Q: What surface does the binder cover? The target is an ArnR1-like winged helix-turn-helix domain-containing protein from a Candidatus Bathyarchaeota archaeon, possibly just one domain of it.

Target: MYTINISSFISGFLARSFKYRDRTTIVTDILKSISNSPFGKKKTQIMQSANLNYTQANRYIKLLIMNGFILITDTETYKITTKGLRFLQTVEQQKIRTRLM

Starting 83-residue minibinder: SIKDVLSFFNILIDLAEEEGDFGPEFRRNVKETLAPMVRAYVREKGGEEQERKLDRIVRKAARDPNPKGLLEELRRLVDEIEQ

In silico complex, binder last:
């Protein structure tokens, strides 16, 4: 009989964290996904790579465009802007600094 | 730049308003991302007066949470430093 396993409890806690993403992680996942494609990505590609449904994708993309982090092209692909790249670099530098401290 | 970080938090506030929830996730992002980045910026680019202003802004936000007001005050502080 397997009554309680502390390792199993910790693993379940970590798995729960993977299932639920905060808004910051979603934004950075979108920006990373788009930045990896020099020609940009279509909405469905962003949805797949950032694990978003249609409602989430529309909401986040709209706000990212409004705040100047991405832009939409004539072929309806989304590309990262210079502002978006600077922000992504800032977030990554902050995460590195936090981990090393 | 720090202004890009503030633009990001404007996105987070808009998302939280649409979902009707300024719960633990939003507060965590403020504590773990926004506040450290702004404090580091003010320490590097500002002076003692700007650090005191930041302390007052943070204390006010802790007593009376107003996410849009917080961003407005932080933006003004950044503008003051960069003029």
């Amino acid at each position: 009989m397997y009554t309680i396993n502390i390792s199993s409890f910790i693993s379940g806690f970590l798995a729960r964290s993977f299932k639920y993403r905060d808004r910051t992680t979603i934004v950075t996942d979108i920006l990373k996904s788009i930045s990896n494609s020099p020609f940009g990505k279509k909405k469905t590609q962003i949805m797949q790579s950032a694990n978003l449904n249609y409602t989430q994708a529309n909401r986040y993309i709209k706000l990212l465009i409004m705040n100047g982090f991405i832009l939409i092209t004539d072929t309806e692909t989304y590309k990262i802007t210079t502002k978006g790249l600077r922000f992504l670099q800032t977030v990554e530098q902050q995460k590195i600094r936090t981990r090393l401290m | 730049s720090i202004k890009d970080v503030l633009s990001f938090f404007n996105i987070l506030i808009d998302l939280a308003e649409e979902e009707g929830d300024f719960g633990p996730e939003f507060r965590r992002n403020v504590k773990e991302t926004l506040a450290p980045m702004v404090r580091a910026y003010v320490r590097e680019k500002g002076g003692e007066e700007q650090e005191r202003k930041l302390d007052r802004i943070v204390r006010k936000a802790a007593r009376d949470p107003n996410p849009k007001g917080l961003l407005e005050e932080l933006r003004r502080l950044v503008d003051e430093i960069e003029q």

A: It covers a hydrophobic patch including target Val27, Leu63, Leu64, Phe69 and Phe87, bordered by positively charged Arg23, Arg59, Lys83 and Arg86. The binder's first helix makes most of the contacts. All structures and outcomes here are computed, not measured.

Q: For binding, is the Glu25Ile mutant an upgrade or a downgrade?

A: A predicted downgrade. Glu25, in the binder's second helix, hydrogen-bonds to target Tyr20, though it lies near the like-charged Asp22. Isoleucine cannot make that bond, but the mutant's placement is too uncertain to establish a cause.

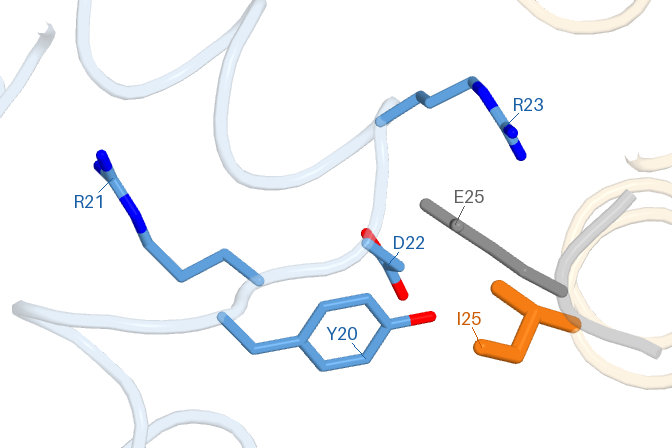
Glu25Ile near target Tyr20 and Asp22, with the old side chain gray, the new one orange and target residues blue. Only one of the repeated predictions is pictured each time, with dashes for its possible hydrogen bonds; the description keeps to bonds found in a majority of the models.

Q: Is Asn29Asp an upgrade over the working design?

A: Yes, a predicted upgrade, and it is kept. Asn29, also in the second helix, only grazes target Thr24. Aspartate hydrogen-bonds to it, which may outweigh bringing a negative charge near target Asp22.

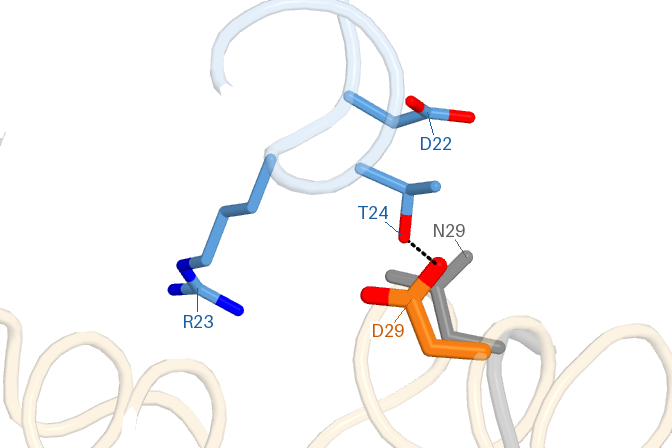
Asn29Asp beside target Asp22, Arg23 and Thr24.

Q: With Ile11Arg, does the binder become less sticky toward the target?

A: Yes, less sticky in the prediction. Ile11, in the first helix, nestles against target Leu63, Leu64, Asn67 and Phe69. Arginine reaches only Leu63 and Met66, and binder Ser7 loses its hold on target Phe69 and Lys83. A long, charged side chain probably suits this greasy spot poorly.

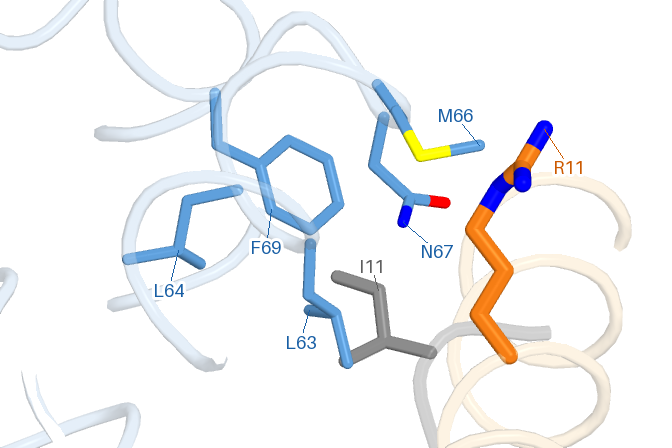
Ile11Arg among target Leu63, Leu64, Met66, Asn67 and Phe69.

Q: Thinking about Phe8Asn. Worth it?

A: Probably not; binding is predicted to fall. Phe8 lies against target Thr24, Val27, Phe69 and Phe87. The mutant has no reliable docked position, plausibly because a small polar amide cannot fill the ring's space.

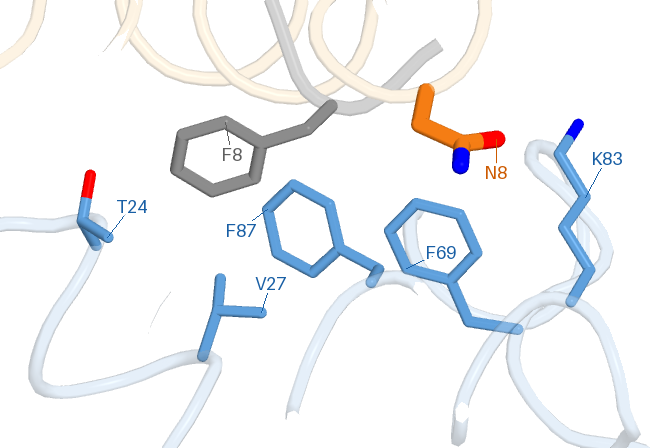
Phe8Asn near target Thr24, Val27, Phe69 and Phe87.

Q: Statement: Glu25His would impair recognition of the target. True?

A: Not true; predicted recognition improves greatly, and this becomes the working design. Histidine gives up glutamate's bond to target Tyr20 and has no stable partner. Elsewhere, binder Glu18 pairs with target Lys62, Glu19 rests on Arg59, and Asp21 gains a backbone hydrogen bond with Arg23. The benefit may be indirect. Shedding the negative charge cannot explain it alone, since isoleucine does that too.

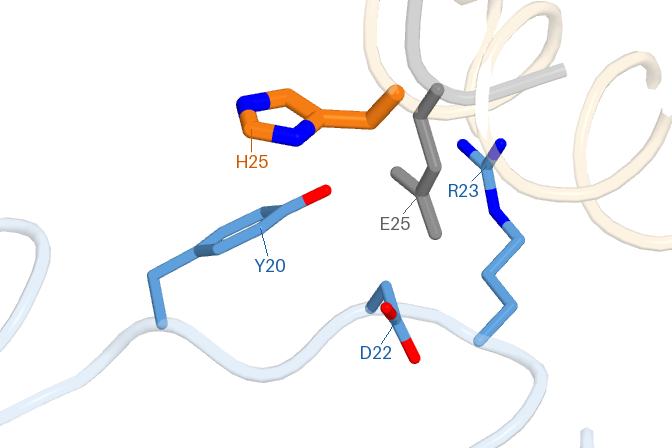
Glu25His near target Tyr20, Asp22 and Arg23.

Q: Are Leu15Ala, Glu18Leu, Phe26Trp and Asp29Lys together an improvement or a regression?

A: A large predicted regression. Beforehand, Leu15 touches target Arg23, Arg59, Tyr60 and Leu63, Glu18 pairs with Arg59 and Lys62, Phe26 brushes Arg23, and Asp29 bonds to Thr24. The mutant cannot be placed with confidence, and no single swap can be blamed.

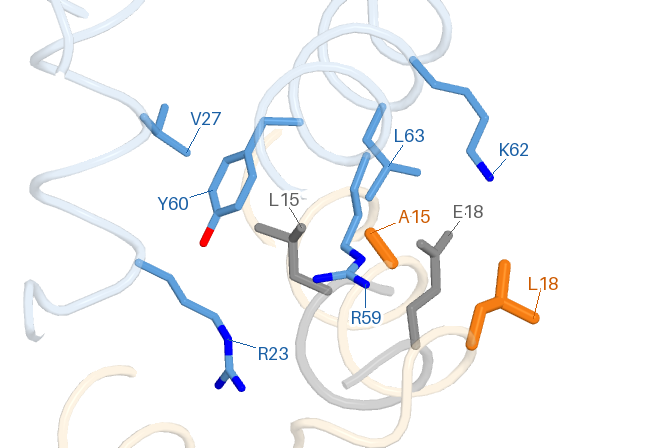
Leu15Ala and Glu18Leu laid onto the earlier pose, near target Arg23, Arg59, Tyr60, Lys62 and Leu63.

Q: Is Asp29Leu an upgrade or a downgrade?

A: A steep downgrade in predicted binding. The hydrogen bond to target Thr24 goes, and the binder shifts, setting leucine against target Phe13, Arg16 and Ser17. Binder Phe8 also leaves target Val27. The new packing apparently cannot replace a polar partner here.

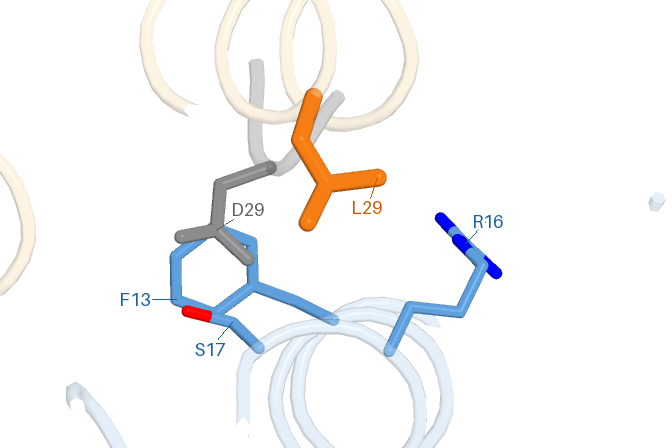
Asp29Leu by target Phe13, Arg16 and Ser17, with the old binder laid onto the new pose.

Q: Is the mutant with Asp14Thr, Leu15Ala, Glu18Thr and Pro36Arg an upgrade over the working design?

A: Yes, a predicted upgrade, and all four carry forward. In the first helix, Thr14 stays on target Leu63, Ala15 retains only Tyr60, and Thr18 touches Arg59 without glutamate's salt bridges. In the second, position 36 moves from target Gln94 to Phe9, near the like-charged Arg16.

The binder repositions, bringing its Ile2 and Val5 onto target Ile6, and Val5 onto Ile10 too. That hydrophobic contact may help, as may removing a helix-disrupting proline, but the credit belongs to the set.

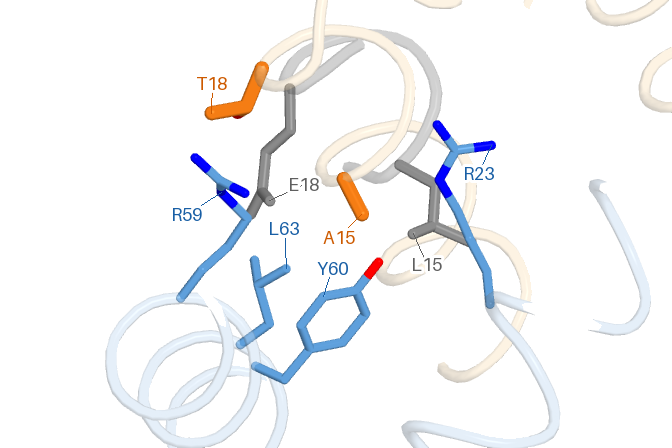
Leu15Ala and Glu18Thr near target Arg23, Arg59, Tyr60 and Leu63, with the old binder laid onto the new pose.

Q: Does Asp4Trp make the binder less sticky?

A: Yes, far less sticky by prediction. Asp4, early in the first helix, touches target Lys83 and forms a salt bridge with Arg86. Tryptophan spreads across both, plus Ile6, Ile10, Phe87 and Thr90, but the bridge disappears and binder Phe8 loses target Val27. Charge pairing seems to matter more here than bulk.

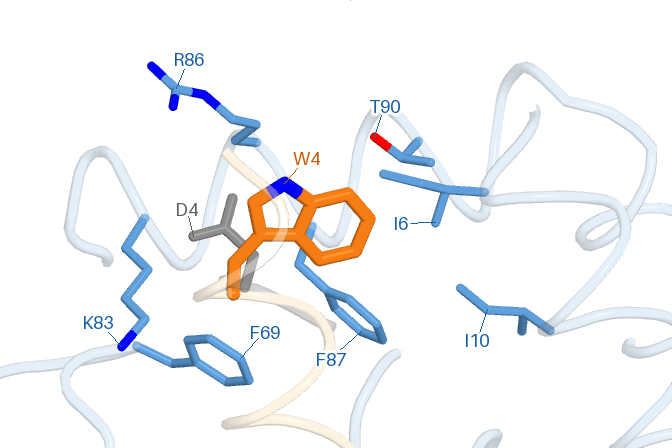
Asp4Trp among target Ile6, Ile10, Lys83, Arg86, Phe87 and Thr90.

Q: What about Tyr41Val? Worth it?

A: Probably not; a large fall in binding is predicted. Tyr41, in the second helix, rests on target Ile4, whereas valine finds no steady partner. The binder shifts, and its Ile2 and Val5 lose target Ile6 and Ile10. The long aromatic side chain may steady this end of the interface.

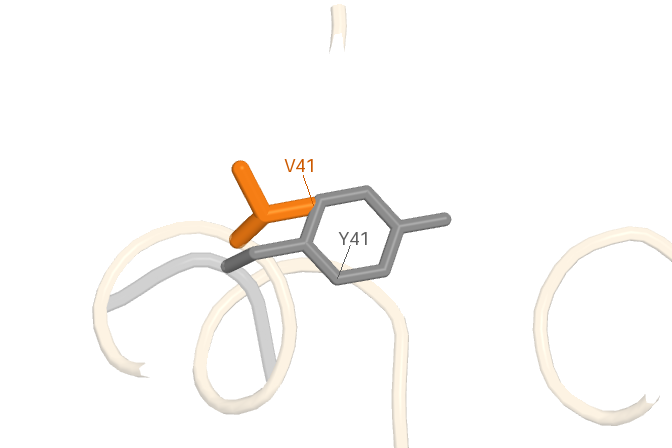
Tyr41Val, with the old binder laid onto the new pose and no target residue close enough to draw.

Q: Statement: Arg36Glu would impair recognition. True?

A: Not true; predicted recognition holds steady, so Arg36 stays. Both side chains lean on target Phe9. Glutamate turns a like-charge encounter with target Arg16 into a salt bridge, yet gains nothing evident, suggesting that charge matters little at this position.

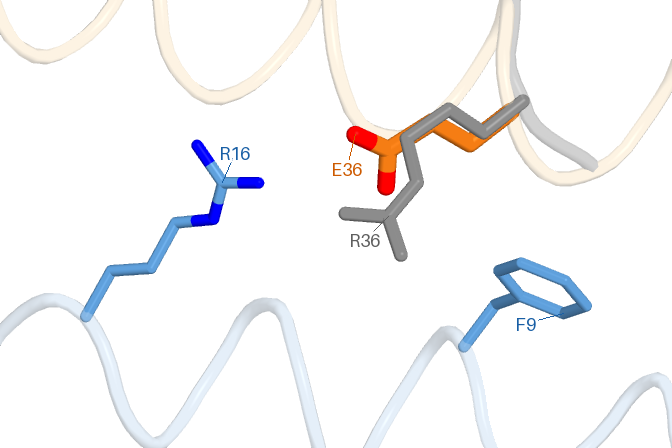
Arg36Glu beside target Phe9 and Arg16.

Q: Is Glu19Val an improvement or a regression?

A: A large predicted regression. Glu19, in the first helix, bridges target Arg23 and Arg59 and hydrogen-bonds to Tyr60. Valine can do neither, which probably explains the loss, though its docked position is uncertain.

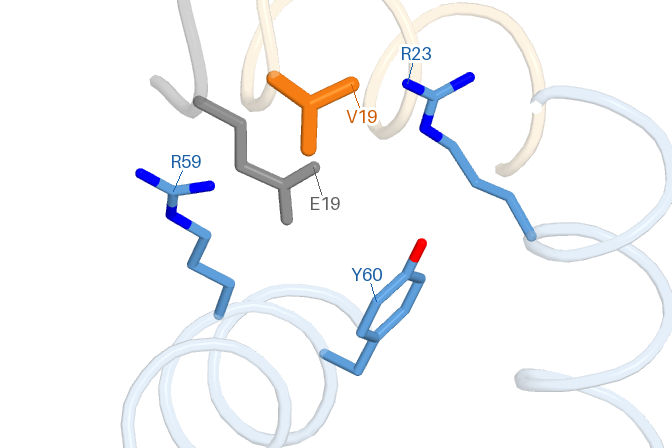
Glu19Val near target Arg23, Arg59 and Tyr60.

Q: Is the mutant with Ala15Leu, Thr18Glu, Arg36Ala and Lys68Glu an upgrade or a downgrade?

A: Neither; a sideways move in predicted binding, and it is not kept. Leu15 regains target Arg23, Arg59 and Leu63, and Glu18 pairs with Arg59 again. Ala36 still touches target Phe9, while position 68, in the fourth helix, has no stable target contact either way. Binder Phe8 loses target Val27, Leu12 loses Arg23, and Glu19 loses its bond to Tyr60, so gains and losses may cancel.

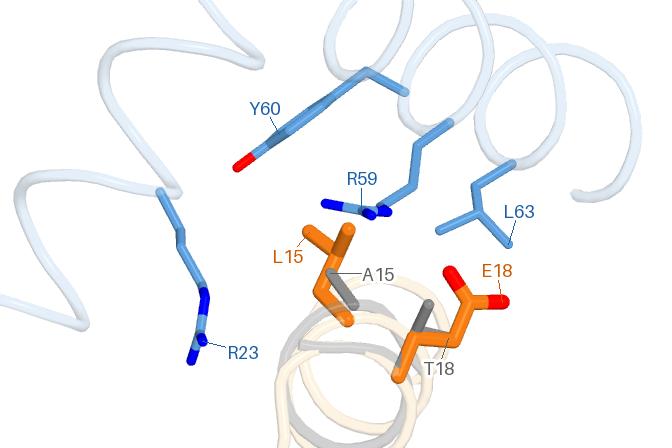
Ala15Leu and Thr18Glu near target Arg23, Arg59, Tyr60 and Leu63.

Q: Is Asp29Leu an upgrade over the working design as it now stands?

A: No, again a large predicted downgrade. Asp29 now lies against target Phe13, forms a salt bridge with Arg16 and hydrogen-bonds to Tyr20. Leucine touches Phe13, Arg16 and Ser17 but makes neither bond. In both settings, aspartate's polar bonds appear to be what counts.

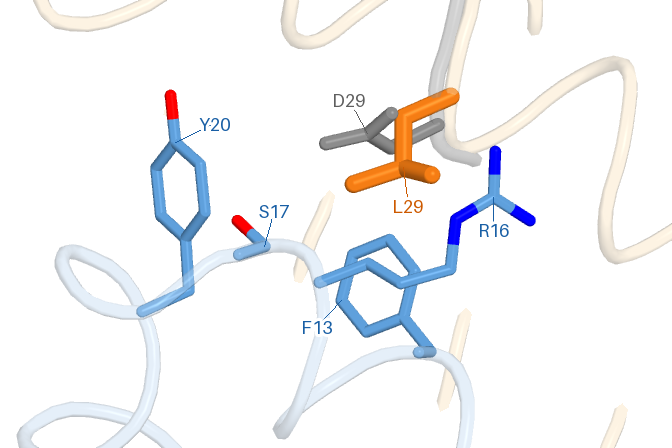
Asp29Leu among target Phe13, Arg16, Ser17 and Tyr20.

Q: With Met37Trp, does the binder become less sticky?

A: Yes, much less sticky in the prediction. Met37, in the second helix, fits against target Ile6 and Phe9. Tryptophan adds Ile4 and Asn5, but binder Ile2 loses target Ile6, Val5 loses Ile10, and Phe26 loses Phe13. The rigid ring may disrupt packing that flexible methionine allows.

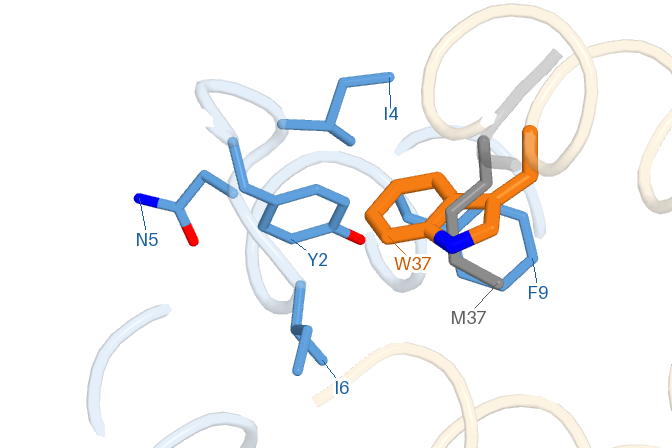
Met37Trp near target Ile4, Asn5, Ile6 and Phe9.

Q: Thinking about Ser1Asp, Asp4Ile, Arg36Met and Met37Tyr together. Worth it?

A: Probably not; predicted binding drops sharply. Ser1 only skims target Arg86, and Asp1 pairs with it, while Ile4 gives up that bridge and adds packing on Phe69 and Phe87. Met36 and Tyr37 leave target Phe9 for Gln94, with Tyr37 also reaching Thr90. The binder shifts and loses its hold on target Ile6 and Ile10. The swaps' individual effects cannot be separated.

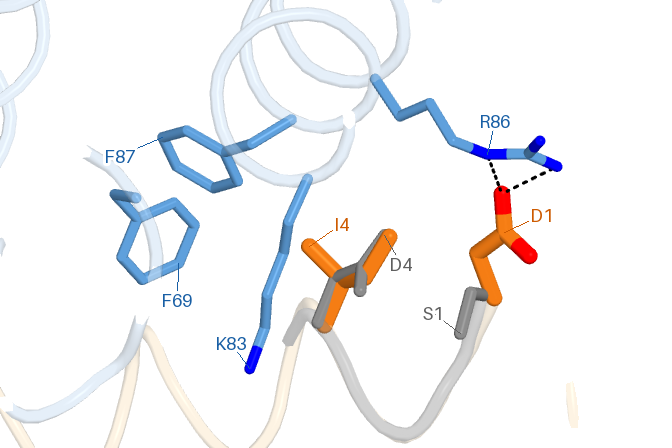
Asp4Ile and Ser1Asp near target Phe69, Lys83, Arg86 and Phe87.

Q: Statement: Phe26Tyr would impair recognition. True?

A: Not true; predicted recognition is about the same, and Phe26 stays. Either ring sits against target Phe13 and Tyr20 from the second helix, and the added hydroxyl finds no bonding partner on the target.

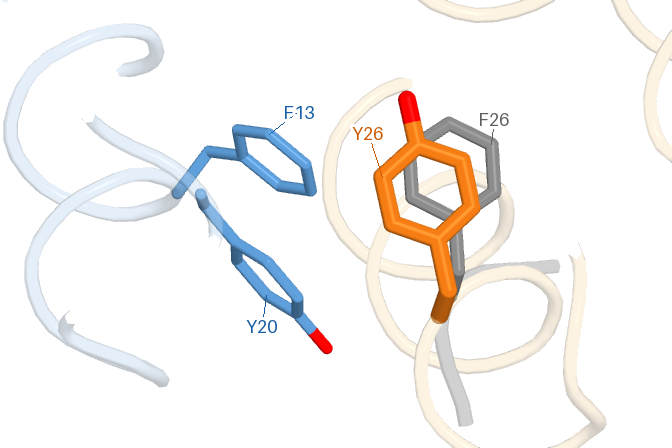
Phe26Tyr beside target Phe13 and Tyr20.

Q: Is Glu19Asp an improvement or a regression?

A: A predicted regression, though milder than with valine. Aspartate keeps the salt bridges to target Arg23 and Arg59 but loses the packing on Arg59 and the hydrogen bond to Tyr60. Being one carbon shorter, it probably supplies the charge without the reach.

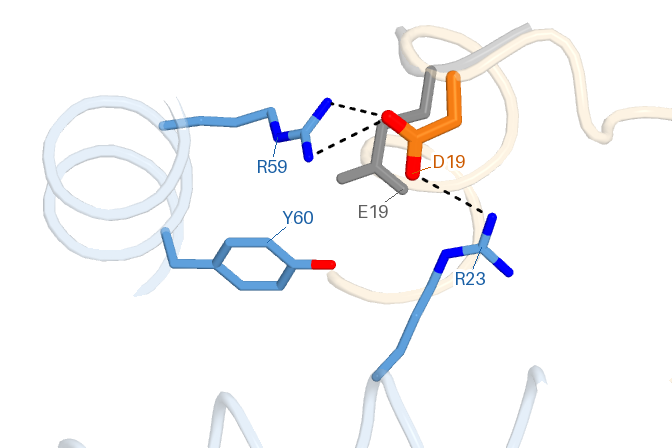
Glu19Asp near target Arg23, Arg59 and Tyr60.

Q: Which design comes out best?

A: The one carrying Asp14Thr, Leu15Ala, Glu18Thr, Glu25His, Asn29Asp and Pro36Arg. It is predicted to bind far better than the start, with a confidently modelled interface.

Final binder: SIKDVLSFFNILITAAETEGDFGPHFRRDVKETLARMVRAYVREKGGEEQERKLDRIVRKAARDPNPKGLLEELRRLVDEIEQ

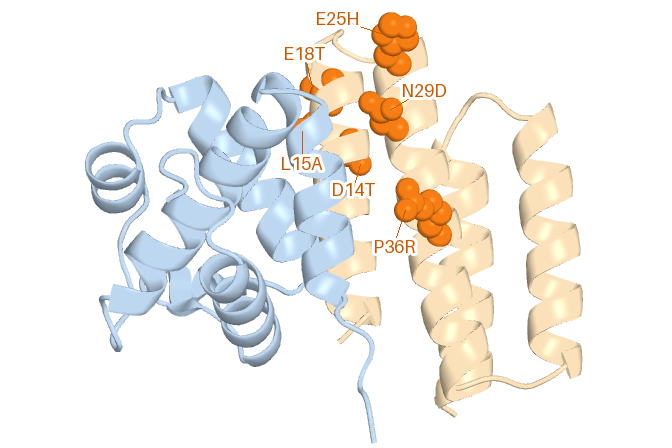
The final complex, with the target pale blue, the binder pale orange and side chains that differ from the start as orange spheres.

Q: What does this target want from a binder?

A: The predictions favor hydrophobic anchors flanked by well-placed acids. In the first helix, that means aromatic Phe8 against target Val27 and Phe87, and aliphatic Ile11 against Leu63, Leu64 and Phe69. In the second, flexible Met37 meets target Ile6 and Phe9, and Tyr41 reaches Ile4. The favored acids are Asp4 for target Arg86, full-length Glu19 for Arg23, Arg59 and Tyr60, and Asp29 for Arg16 and Tyr20.

Histidine is favored at binder position 25, for reasons the contacts leave unclear. Position 26 accepts phenylalanine or tyrosine, and position 36 takes either charge. The predictions argue against polar replacements at 8 and 11, hydrophobic replacements for the three acids, a bulky ring at 37 and a short side chain at 41, even where a swap touches more of the target.